# Side-chain swaps in an antibody Fv against a DUF4911 protein

The surface covered by this antibody Fv lies on a DUF4911 domain-containing protein from Eubacteriales. It runs along a glutamate-rich helix, through a loop and into a strand, with hydrophobic side chains alongside.

Target sequence: METGDKLMNFSEPQGVQLSDLDLIIKARIDRSQIQLLCKLVEGLGHLGVVTTTNKALGEVMIQTTRHCWPELEGVVKEMPLEIEFV

Starting design: VH: EVQLVESGGGLVQPGGSLRLSCAASGFIKSKRSSHWVRQAPGKGLEWVAATYSILGLTTYADSVKGRFTISADTSKNTAYLQMNSLRAEDTAVYYCARYDFLGGNYEMYWGQGTLVTVSS VL: DIQMTQSPSSLSASVGDRVTITCRASQSFTNKRAWYQQKPGKAPKLLIYSADNLQSGVPSRFSGSRSGTDFTLTISSLQPEDFATYYCQQGTKDYTFGQGTKVEIK

Co-folded model of the target and the binder:
Amino acid sequence: METGDKLMNFSEPQGVQLSDLDLIIKARIDRSQIQLLCKLVEGLGHLGVVTTTNKALGEVMIQTTRHCWPELEGVVKEMPLEIEFV
Amino acid sequence: EVQLVESGGGLVQPGGSLRLSCAASGFIKSKRSSHWVRQAPGKGLEWVAATYSILGLTTYADSVKGRFTISADTSKNTAYLQMNSLRAEDTAVYYCARYDFLGGNYEMYWGQGTLVTVSS
Amino acid sequence: DIQMTQSPSSLSASVGDRVTITCRASQSFTNKRAWYQQKPGKAPKLLIYSADNLQSGVPSRFSGSRSGTDFTLTISSLQPEDFATYYCQQGTKDYTFGQGTKVEIK
């Protein structure tokens, strides 16, 4: 059991299926980093699905679950990404 | 109480190698980023390297790429910095830092630093 | 490496003064900037994250703001314990620090 820290130690999230996605997060990211974002969200942890909604402006939509979002948000905010949630 | 303790600093010749360790007590298996930051005597802070160990991702400052390797052992709650091909300009106090974003805040911890001196 | 230019590099101020330090990013559209305080012989301490969010336990006289690519740290009424060096840090492509601003007693 985690002590002295408010963060619960997450088990690796179980894989998400498209039918389980219940949260949509819109963001703007540096166009050159879209593939890194996809790698973080889809490829390493199966935390959700990234859709580019406007490539020129770097606008993306991240579909995830309420269960997965706390970990995904932490990853996105800690990694060296030029990203802002809208 | 969470503490970070760096160790492994010392005097080393140019071209030599040294491995720094950053042991955390009170952290319970944080899977977020670990960082190394250095400060040469009388100079500003210089970020050196970061690892996001659960994702296998690492980043390095240009000044250390190819010479330094950051890693972590989550079972020992310890981060490492392997420093090879050391140069005089690598002389600095090396701090480790652990960051975690939780509930809208960063939880942030720093060690007290370990001195690395690269001199003939 | 991304350049982070702080200004001024040093300043002299008296207790009670309002102090403003600016960190300019070469390019950025996000708030991924942090401010740190460091006293001699000590590790840095996080003050502000995401440009304008005050870290827990930091006095409310510290604040952060952004205008375009300029990120500002303000100390509204300088206290004796605030004489230190201040650094900005970016988190967009790497974690590079600015050059620092030394705040000294006048």

All structures and outcomes here are computed, with a model's assessment of the interface taking the place of an experiment. Binder residues carry H: for the heavy chain or L: for the light chain, target residues have no prefix, and numbering is sequential along each chain. Each round was compared with the reference, the best design up to that point.

Round 1. Swapping L:Asn31 to Asp in CDR-L1 was computed to be favorable. The asparagine had no steady target contact, and the aspartate sat near Glu84, a like charge that would normally repel it. That does not explain the gain, which may have been indirect: H:Phe101 gained packing against Glu78, and L:Ser50 formed a hydrogen bond to Lys77. The swap was carried forward.

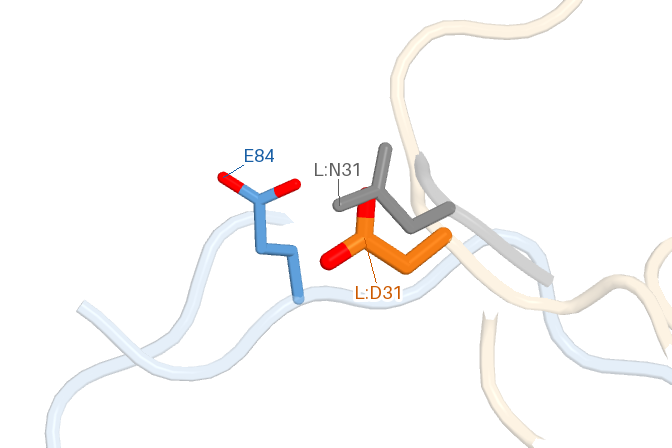
L:Asn31 to Asp beside Glu84, with the old side chain in gray, the new one in orange and the target in blue. Only one of the repeated predictions is pictured each time, with dashes for its possible hydrogen bonds; a bond that most other predictions lack is treated as absent in the text.

Round 2. H:Tyr52 to Phe and H:Leu57 to Tyr, both in CDR-H2, together outperformed the reference in silico. Each old residue had packed against Met79. H:Phe52 kept that contact and added Glu78, while H:Tyr57 spread across Leu36, Met79 and Pro80. Broader aromatic coverage of this largely hydrophobic patch plausibly helped, though neither swap can be credited alone. Both joined the reference.

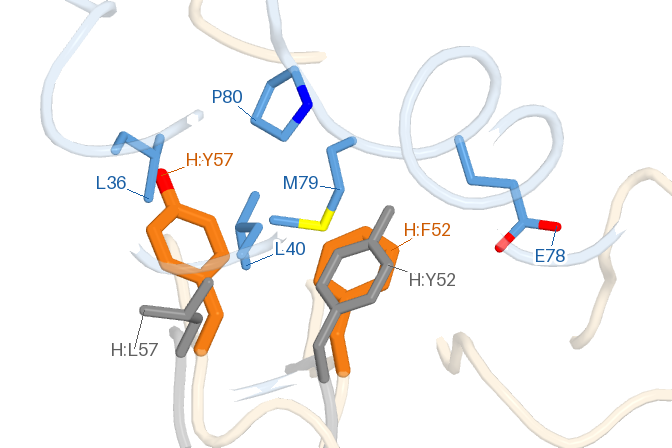
H:Tyr52 to Phe and H:Leu57 to Tyr, with Leu36, Leu40, Glu78, Met79 and Pro80.

Round 3. With H:Tyr106 to Phe in CDR-H3 and L:Thr92 to Asp in CDR-L3, the design was predicted to bind worse. Removing the tyrosine hydroxyl cost a hydrogen bond to the Lys77 backbone and left no steady contact. L:Asp92 packed against Glu82, as the threonine had, and made backbone hydrogen bonds with Leu81 and Glu82, but it also brought a negative charge close to Glu82. Either the lost bond or the repulsion could have been responsible, and both swaps were dropped.

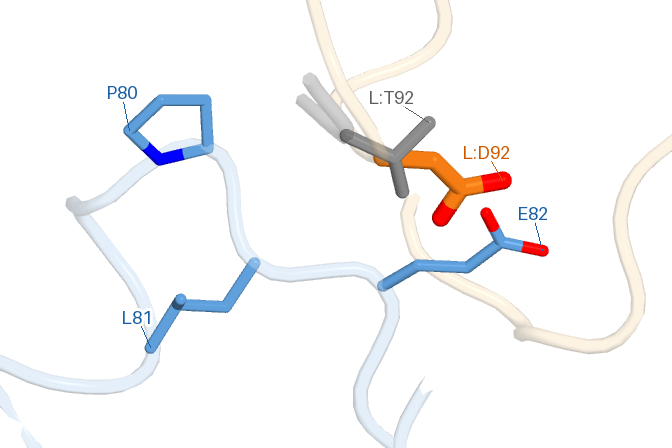
L:Thr92 to Asp, with Pro80, Leu81 and Glu82.

Round 4. The predicted effect of L:Tyr95 to Leu in CDR-L3 was negative. The tyrosine had lain against Pro80 and donated a hydrogen bond to the Glu78 backbone. Leucine, shorter and without a hydroxyl, only grazed Pro80. The pose shifted and H:Phe101 came away from Glu73 and Lys77, suggesting that the tyrosine helped seat the whole Fv. It stayed in the reference.

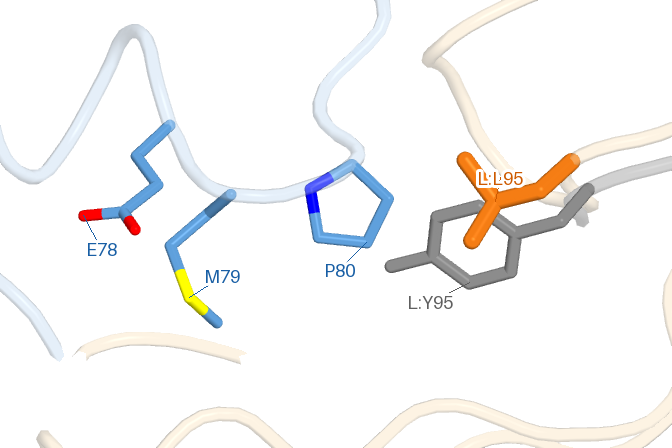
L:Tyr95 to Leu, with Glu78, Met79 and Pro80.

Round 5. L:Asp31 to His underperformed in silico by a wide margin. Histidine packed against Glu84, which the aspartate had hardly reached, but neighboring L:Thr30 lost its packing on Ile83 and Glu84, and L:Lys93 lost contact with Gln33. The bulkier ring may have disturbed how CDR-L1 lay along the strand, so removing a like charge brought no net benefit. L:Asp31 was retained.

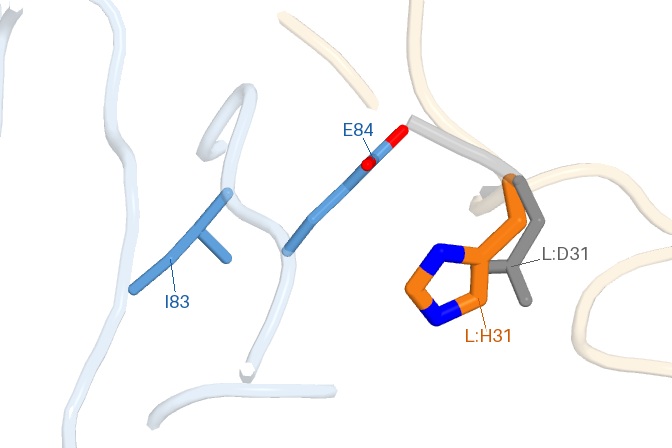
L:Asp31 to His, with Ile83 and Glu84.

Round 6. Changing L:Lys32 to Arg in CDR-L1 was computed to be unfavorable. The lysine had hydrogen-bonded to the backbones of Val76, Met79 and Leu81, where the helix gives way to the loop. Arginine kept the latter two and the packing on Lys77, but bonded to the Lys77 backbone instead of Val76. A compact ammonium group probably fitted this cluster of carbonyls better than a broad, flat guanidinium, despite their equal charge. The swap was discarded.

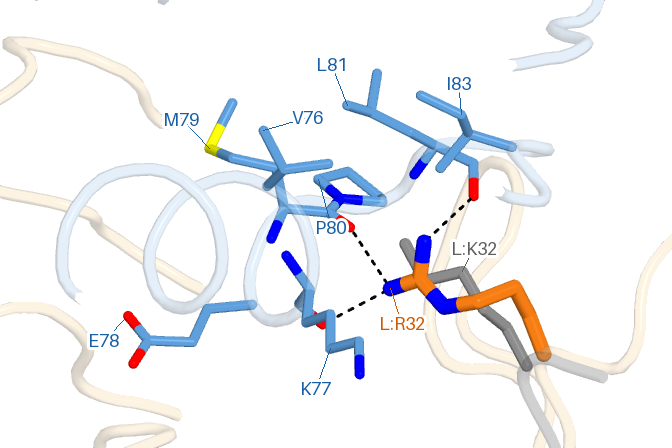
L:Lys32 to Arg, with Val76, Lys77, Met79 and Leu81 among the surrounding residues.

Round 7. Combining H:Phe101 to Arg in CDR-H3 with L:Asp94 to Gly in CDR-L3 gave a design predicted to bind far worse. The phenylalanine had covered Glu73, Gly74, Lys77 and Glu78, and its backbone had bonded to Glu78. In a shifted pose, arginine packed only against Gly74 and put its positive charge near Lys77. L:94 made just a glancing contact with Pro80 either way. Losing the ring was a plausible cause, but the glycine may also have loosened its loop, and neither swap was kept.

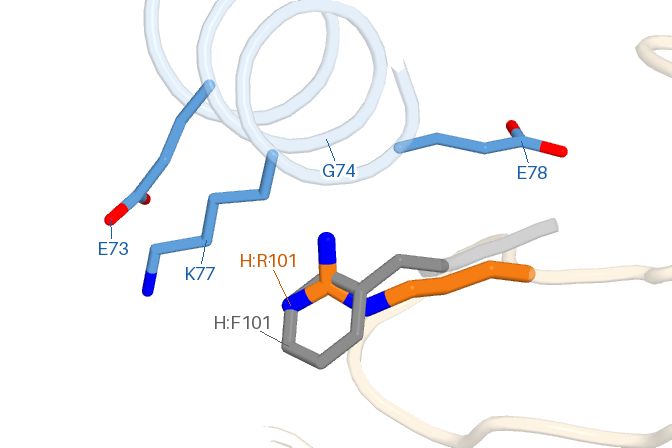
H:Phe101 to Arg, with Glu73, Gly74, Lys77 and Glu78.

Round 8. With L:Gly91 to Asn in CDR-L3, the design was predicted to bind better. Glycine had only brushed Met79, Pro80 and Leu81. The asparagine side chain hydrogen-bonded to the backbones of Lys77 and Glu78, while its main chain paired with Leu81. Carbonyls at the end of a helix lack partners within it, so a small amide donor probably suited the spot. Elsewhere, H:Tyr57 reached Leu40 and L:Thr30 bonded to Glu82. This design became the reference.

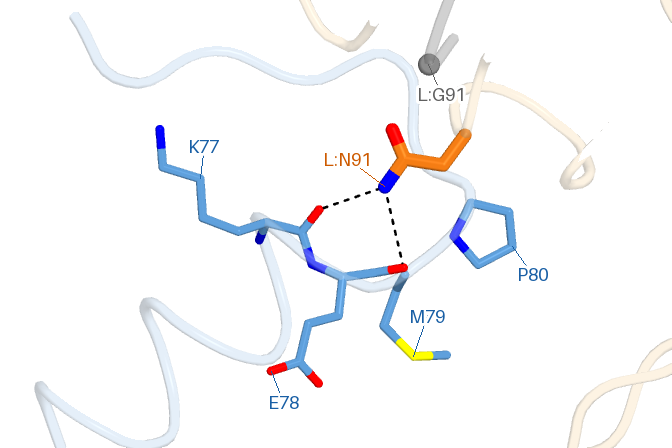
L:Gly91 to Asn, with Lys77, Glu78, Met79 and Pro80.

Round 9. L:Thr92 to Phe had a strongly negative predicted effect. In the reference, the threonine packed against Glu82 and used its backbone to bond with Gln33, Leu81 and Glu82. Phenylalanine added packing on Ile83 but kept only the Glu82 bond. The pose moved, and H:Arg32 lost its salt bridge to Glu78. The ring was probably too large for such a close backbone approach, and the threonine remained.

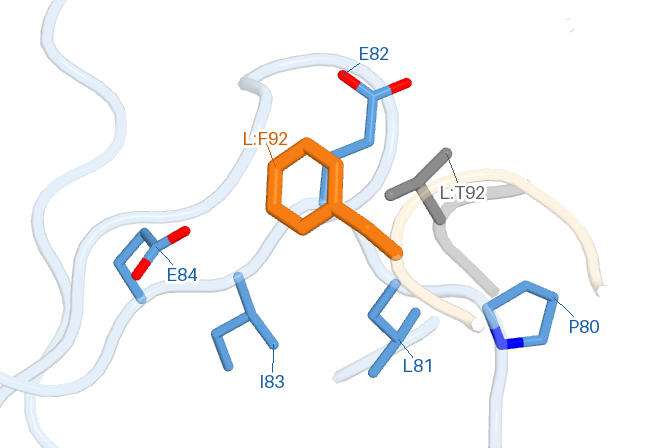
L:Thr92 to Phe, with the target stretch from Pro80 to Glu84.

Round 10. Pairing L:Thr92 to Phe with L:Tyr95 to Phe was computed to be highly unfavorable. L:Phe92 packed against Glu82 and Ile83 with none of the threonine's backbone bonds, and the pose shifted. L:Phe95 still rested on Pro80 but had no hydroxyl for the Glu78 backbone. Because L:Phe92 alone had already been very costly, the price of that hydroxyl could not be read from this round. The pair was set aside.

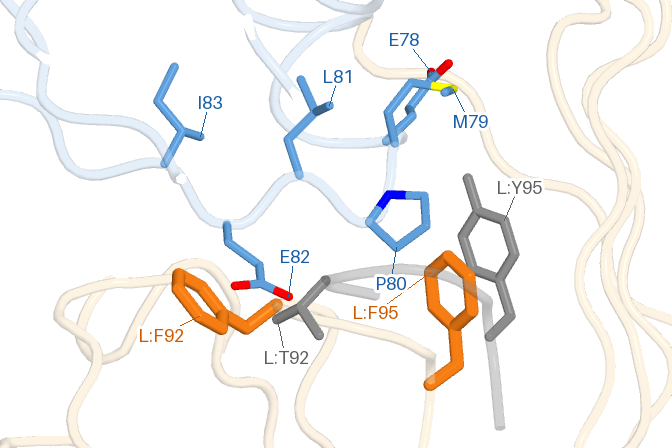
L:Thr92 to Phe and L:Tyr95 to Phe, with the target stretch from Glu78 to Ile83.

Round 11. H:Tyr99 to Gly and H:Gly104 to Pro, both in CDR-H3, together underperformed in silico. Before and after, H:99 scarcely met Glu78 and H:104 had no steady contact, so their direct contacts explained little. Glycine frees a backbone and proline restricts it, and either could have reshaped the loop. The pose did shift, and H:Arg32 lost its salt bridge to Glu71. The reference was unchanged.

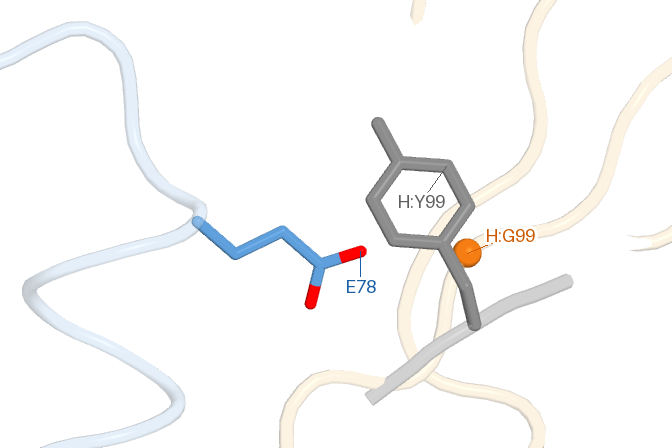
H:Tyr99 to Gly beside Glu78.

Round 12. A design with H:Phe101 to Pro and H:Gly103 to Lys in CDR-H3 was predicted to bind much worse. Proline touched only Gly74, giving up the packing on Glu73, Lys77 and Glu78 and the backbone bond to Glu78. H:Lys103, like the glycine before it, found no steady partner despite the acidic helix. The pose changed, and H:Arg32 let go of Glu78. Suspicion again fell on the missing ring, although this pair could not isolate it. Neither swap was adopted.

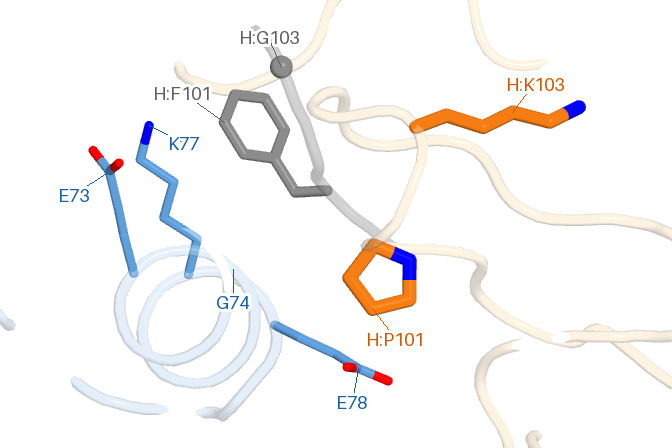
H:Phe101 to Pro and H:Gly103 to Lys, with Glu73, Gly74, Lys77 and Glu78.

Round 13. For H:Leu55 to Ile in CDR-H2, the predicted effect was negative. Leucine had packed against Val75, whereas isoleucine met Leu40, Leu44 and Met79. Meanwhile, H:Tyr57 lost Leu40 and H:Phe101 lost Glu73. Branching closer to the backbone may have redirected the side chain at its neighbors' expense, so reaching more hydrophobic residues did not mean a better fit. The leucine was kept.

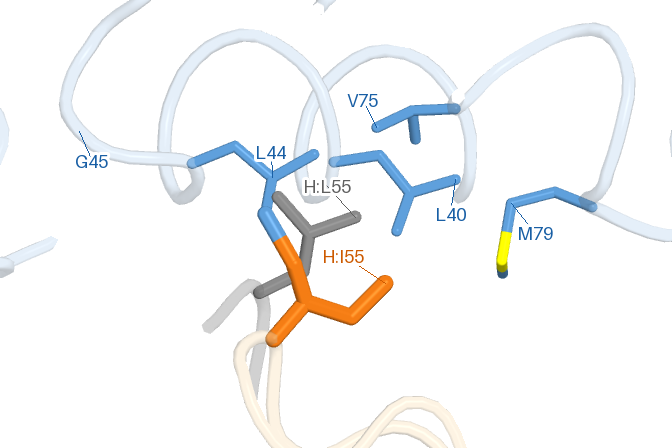
H:Leu55 to Ile, with Leu40, Leu44, Val75 and Met79.

Round 14. H:Phe101 to Pro, on its own, underperformed heavily in silico. Proline made no steady contact, losing the packing on Glu73, Lys77 and Glu78 along with the backbone bond to Glu78. It has neither the reach of an aromatic ring nor a backbone NH to donate. This swap was therefore enough for a large predicted loss without the lysine of round 12, and H:Phe101 stayed.

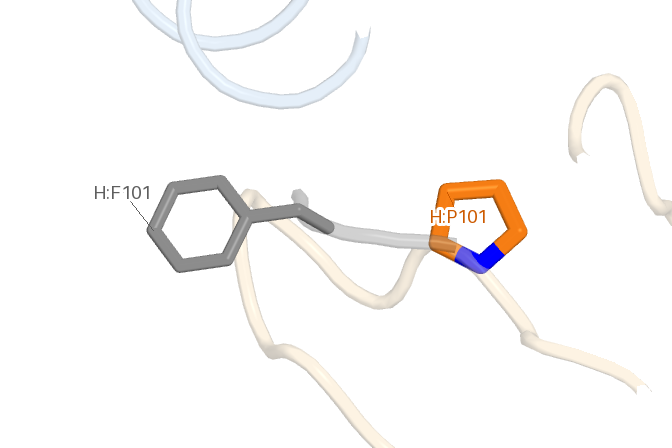
H:Phe101 to Pro, with the old binder laid onto the new pose and no target residue near enough to draw.

Round 15. H:Leu55 to Asn together with L:Lys93 to Glu in CDR-L3 was computed to be very unfavorable. The leucine had rested on Val75, and the lysine had formed a salt bridge with Asp30. The variant could not be placed reliably on the target, so its contacts were unknown. A polar amide in a hydrophobic patch and an acid facing Asp30 were both plausible liabilities. Both swaps were rejected.

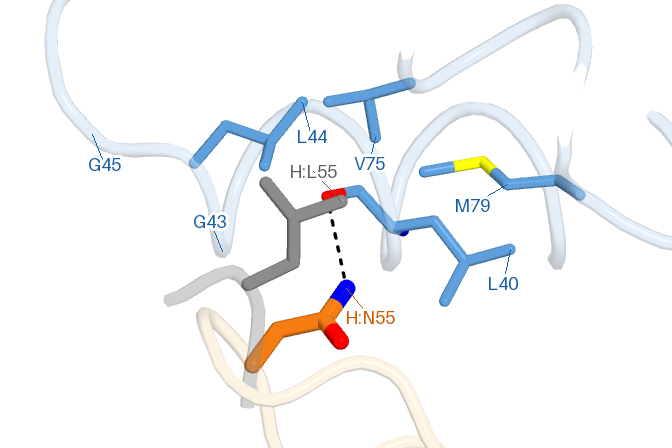
H:Leu55 to Asn, with Leu40, Leu44, Val75 and Met79 among the nearby residues.

Round 16. After L:Asp94 to Thr, the design was predicted to bind far worse. Both side chains only skimmed Pro80, so direct contacts did not account for the loss. The pose shifted, and H:Arg32 came off Gly74 and H:Tyr57 off Leu40. The aspartate may have supported the shape of CDR-L3, which would also fit the glycine variant of round 7. It remained in place.

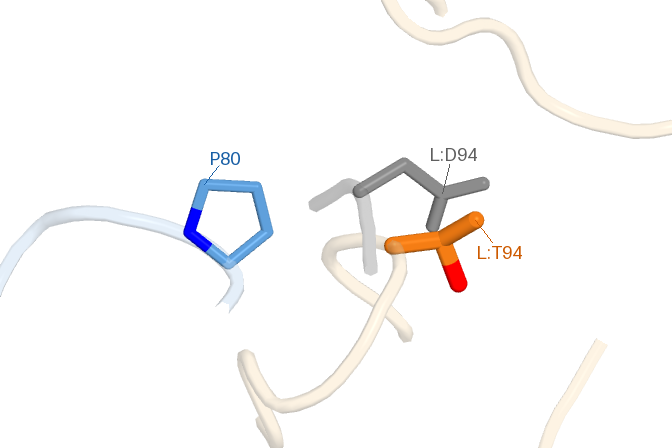
L:Asp94 to Thr beside Pro80.

Round 17. Swapping H:Leu102 to Gln in CDR-H3 had a negative predicted effect. Leucine had made only fleeting contact with Pro70, and glutamine made no steady contact at all. That small difference explained little, but L:Asn91 also lost its bond to the Glu78 backbone and H:Tyr57 its packing on Leu40. A new salt bridge between L:Arg66 and Glu84 apparently did not compensate, and the swap was left out.

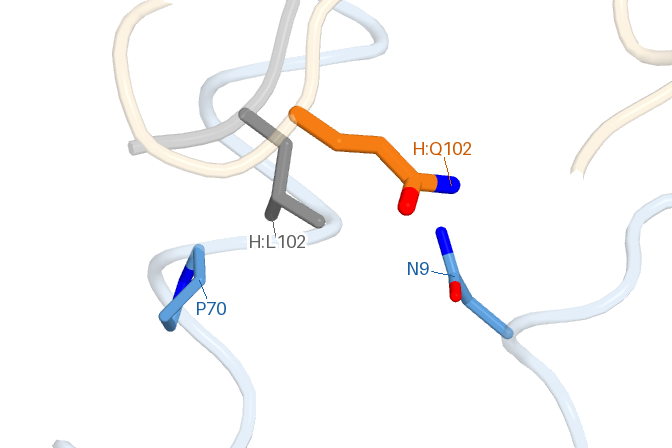
H:Leu102 to Gln, with Asn9 and Pro70.

The best design overall was the reference from round 8, carrying L:Asn31 to Asp, H:Tyr52 to Phe, H:Leu57 to Tyr and L:Gly91 to Asn. It was predicted to bind far better than the start, with moderate confidence in the modelled interface.

Final design: VH: EVQLVESGGGLVQPGGSLRLSCAASGFIKSKRSSHWVRQAPGKGLEWVAATFSILGYTTYADSVKGRFTISADTSKNTAYLQMNSLRAEDTAVYYCARYDFLGGNYEMYWGQGTLVTVSS VL: DIQMTQSPSSLSASVGDRVTITCRASQSFTDKRAWYQQKPGKAPKLLIYSADNLQSGVPSRFSGSRSGTDFTLTISSLQPEDFATYYCQQNTKDYTFGQGTKVEIK

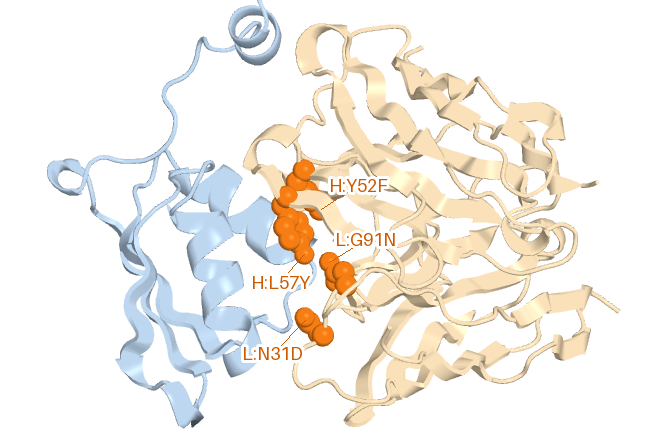
The whole final complex, with the target in pale blue, the binder in pale orange and the side chains that differ from the start as orange spheres.

Above all, the predictions favored hydrogen bonds to the target backbone from Val76 to Glu82. These came from lysine at L:32, asparagine at L:91, tyrosine at L:95 and the main chain around a small, neutral threonine at L:92. Along the helix, they favored phenylalanine at H:101. Over the hydrophobic patch of Leu36, Leu40, Val75, Met79 and Pro80, they favored leucine at H:55 and the pair H:Phe52 and H:Tyr57. H:Arg32 supplied salt bridges to Glu71 and Glu78, L:Lys93 paired with Asp30, and L:Ser28 to L:Thr30 held Glu82, though none of these was swapped alone.

The changes to avoid, by these predictions, were bulky rings at L:31 or L:92, loss of the ring at H:101, and even conservative swaps at L:32 or H:55. Residues with little direct contact mattered too: aspartate was preferred at L:31 and L:94, and leucine at H:102, perhaps because they helped position the loops that carried the interface.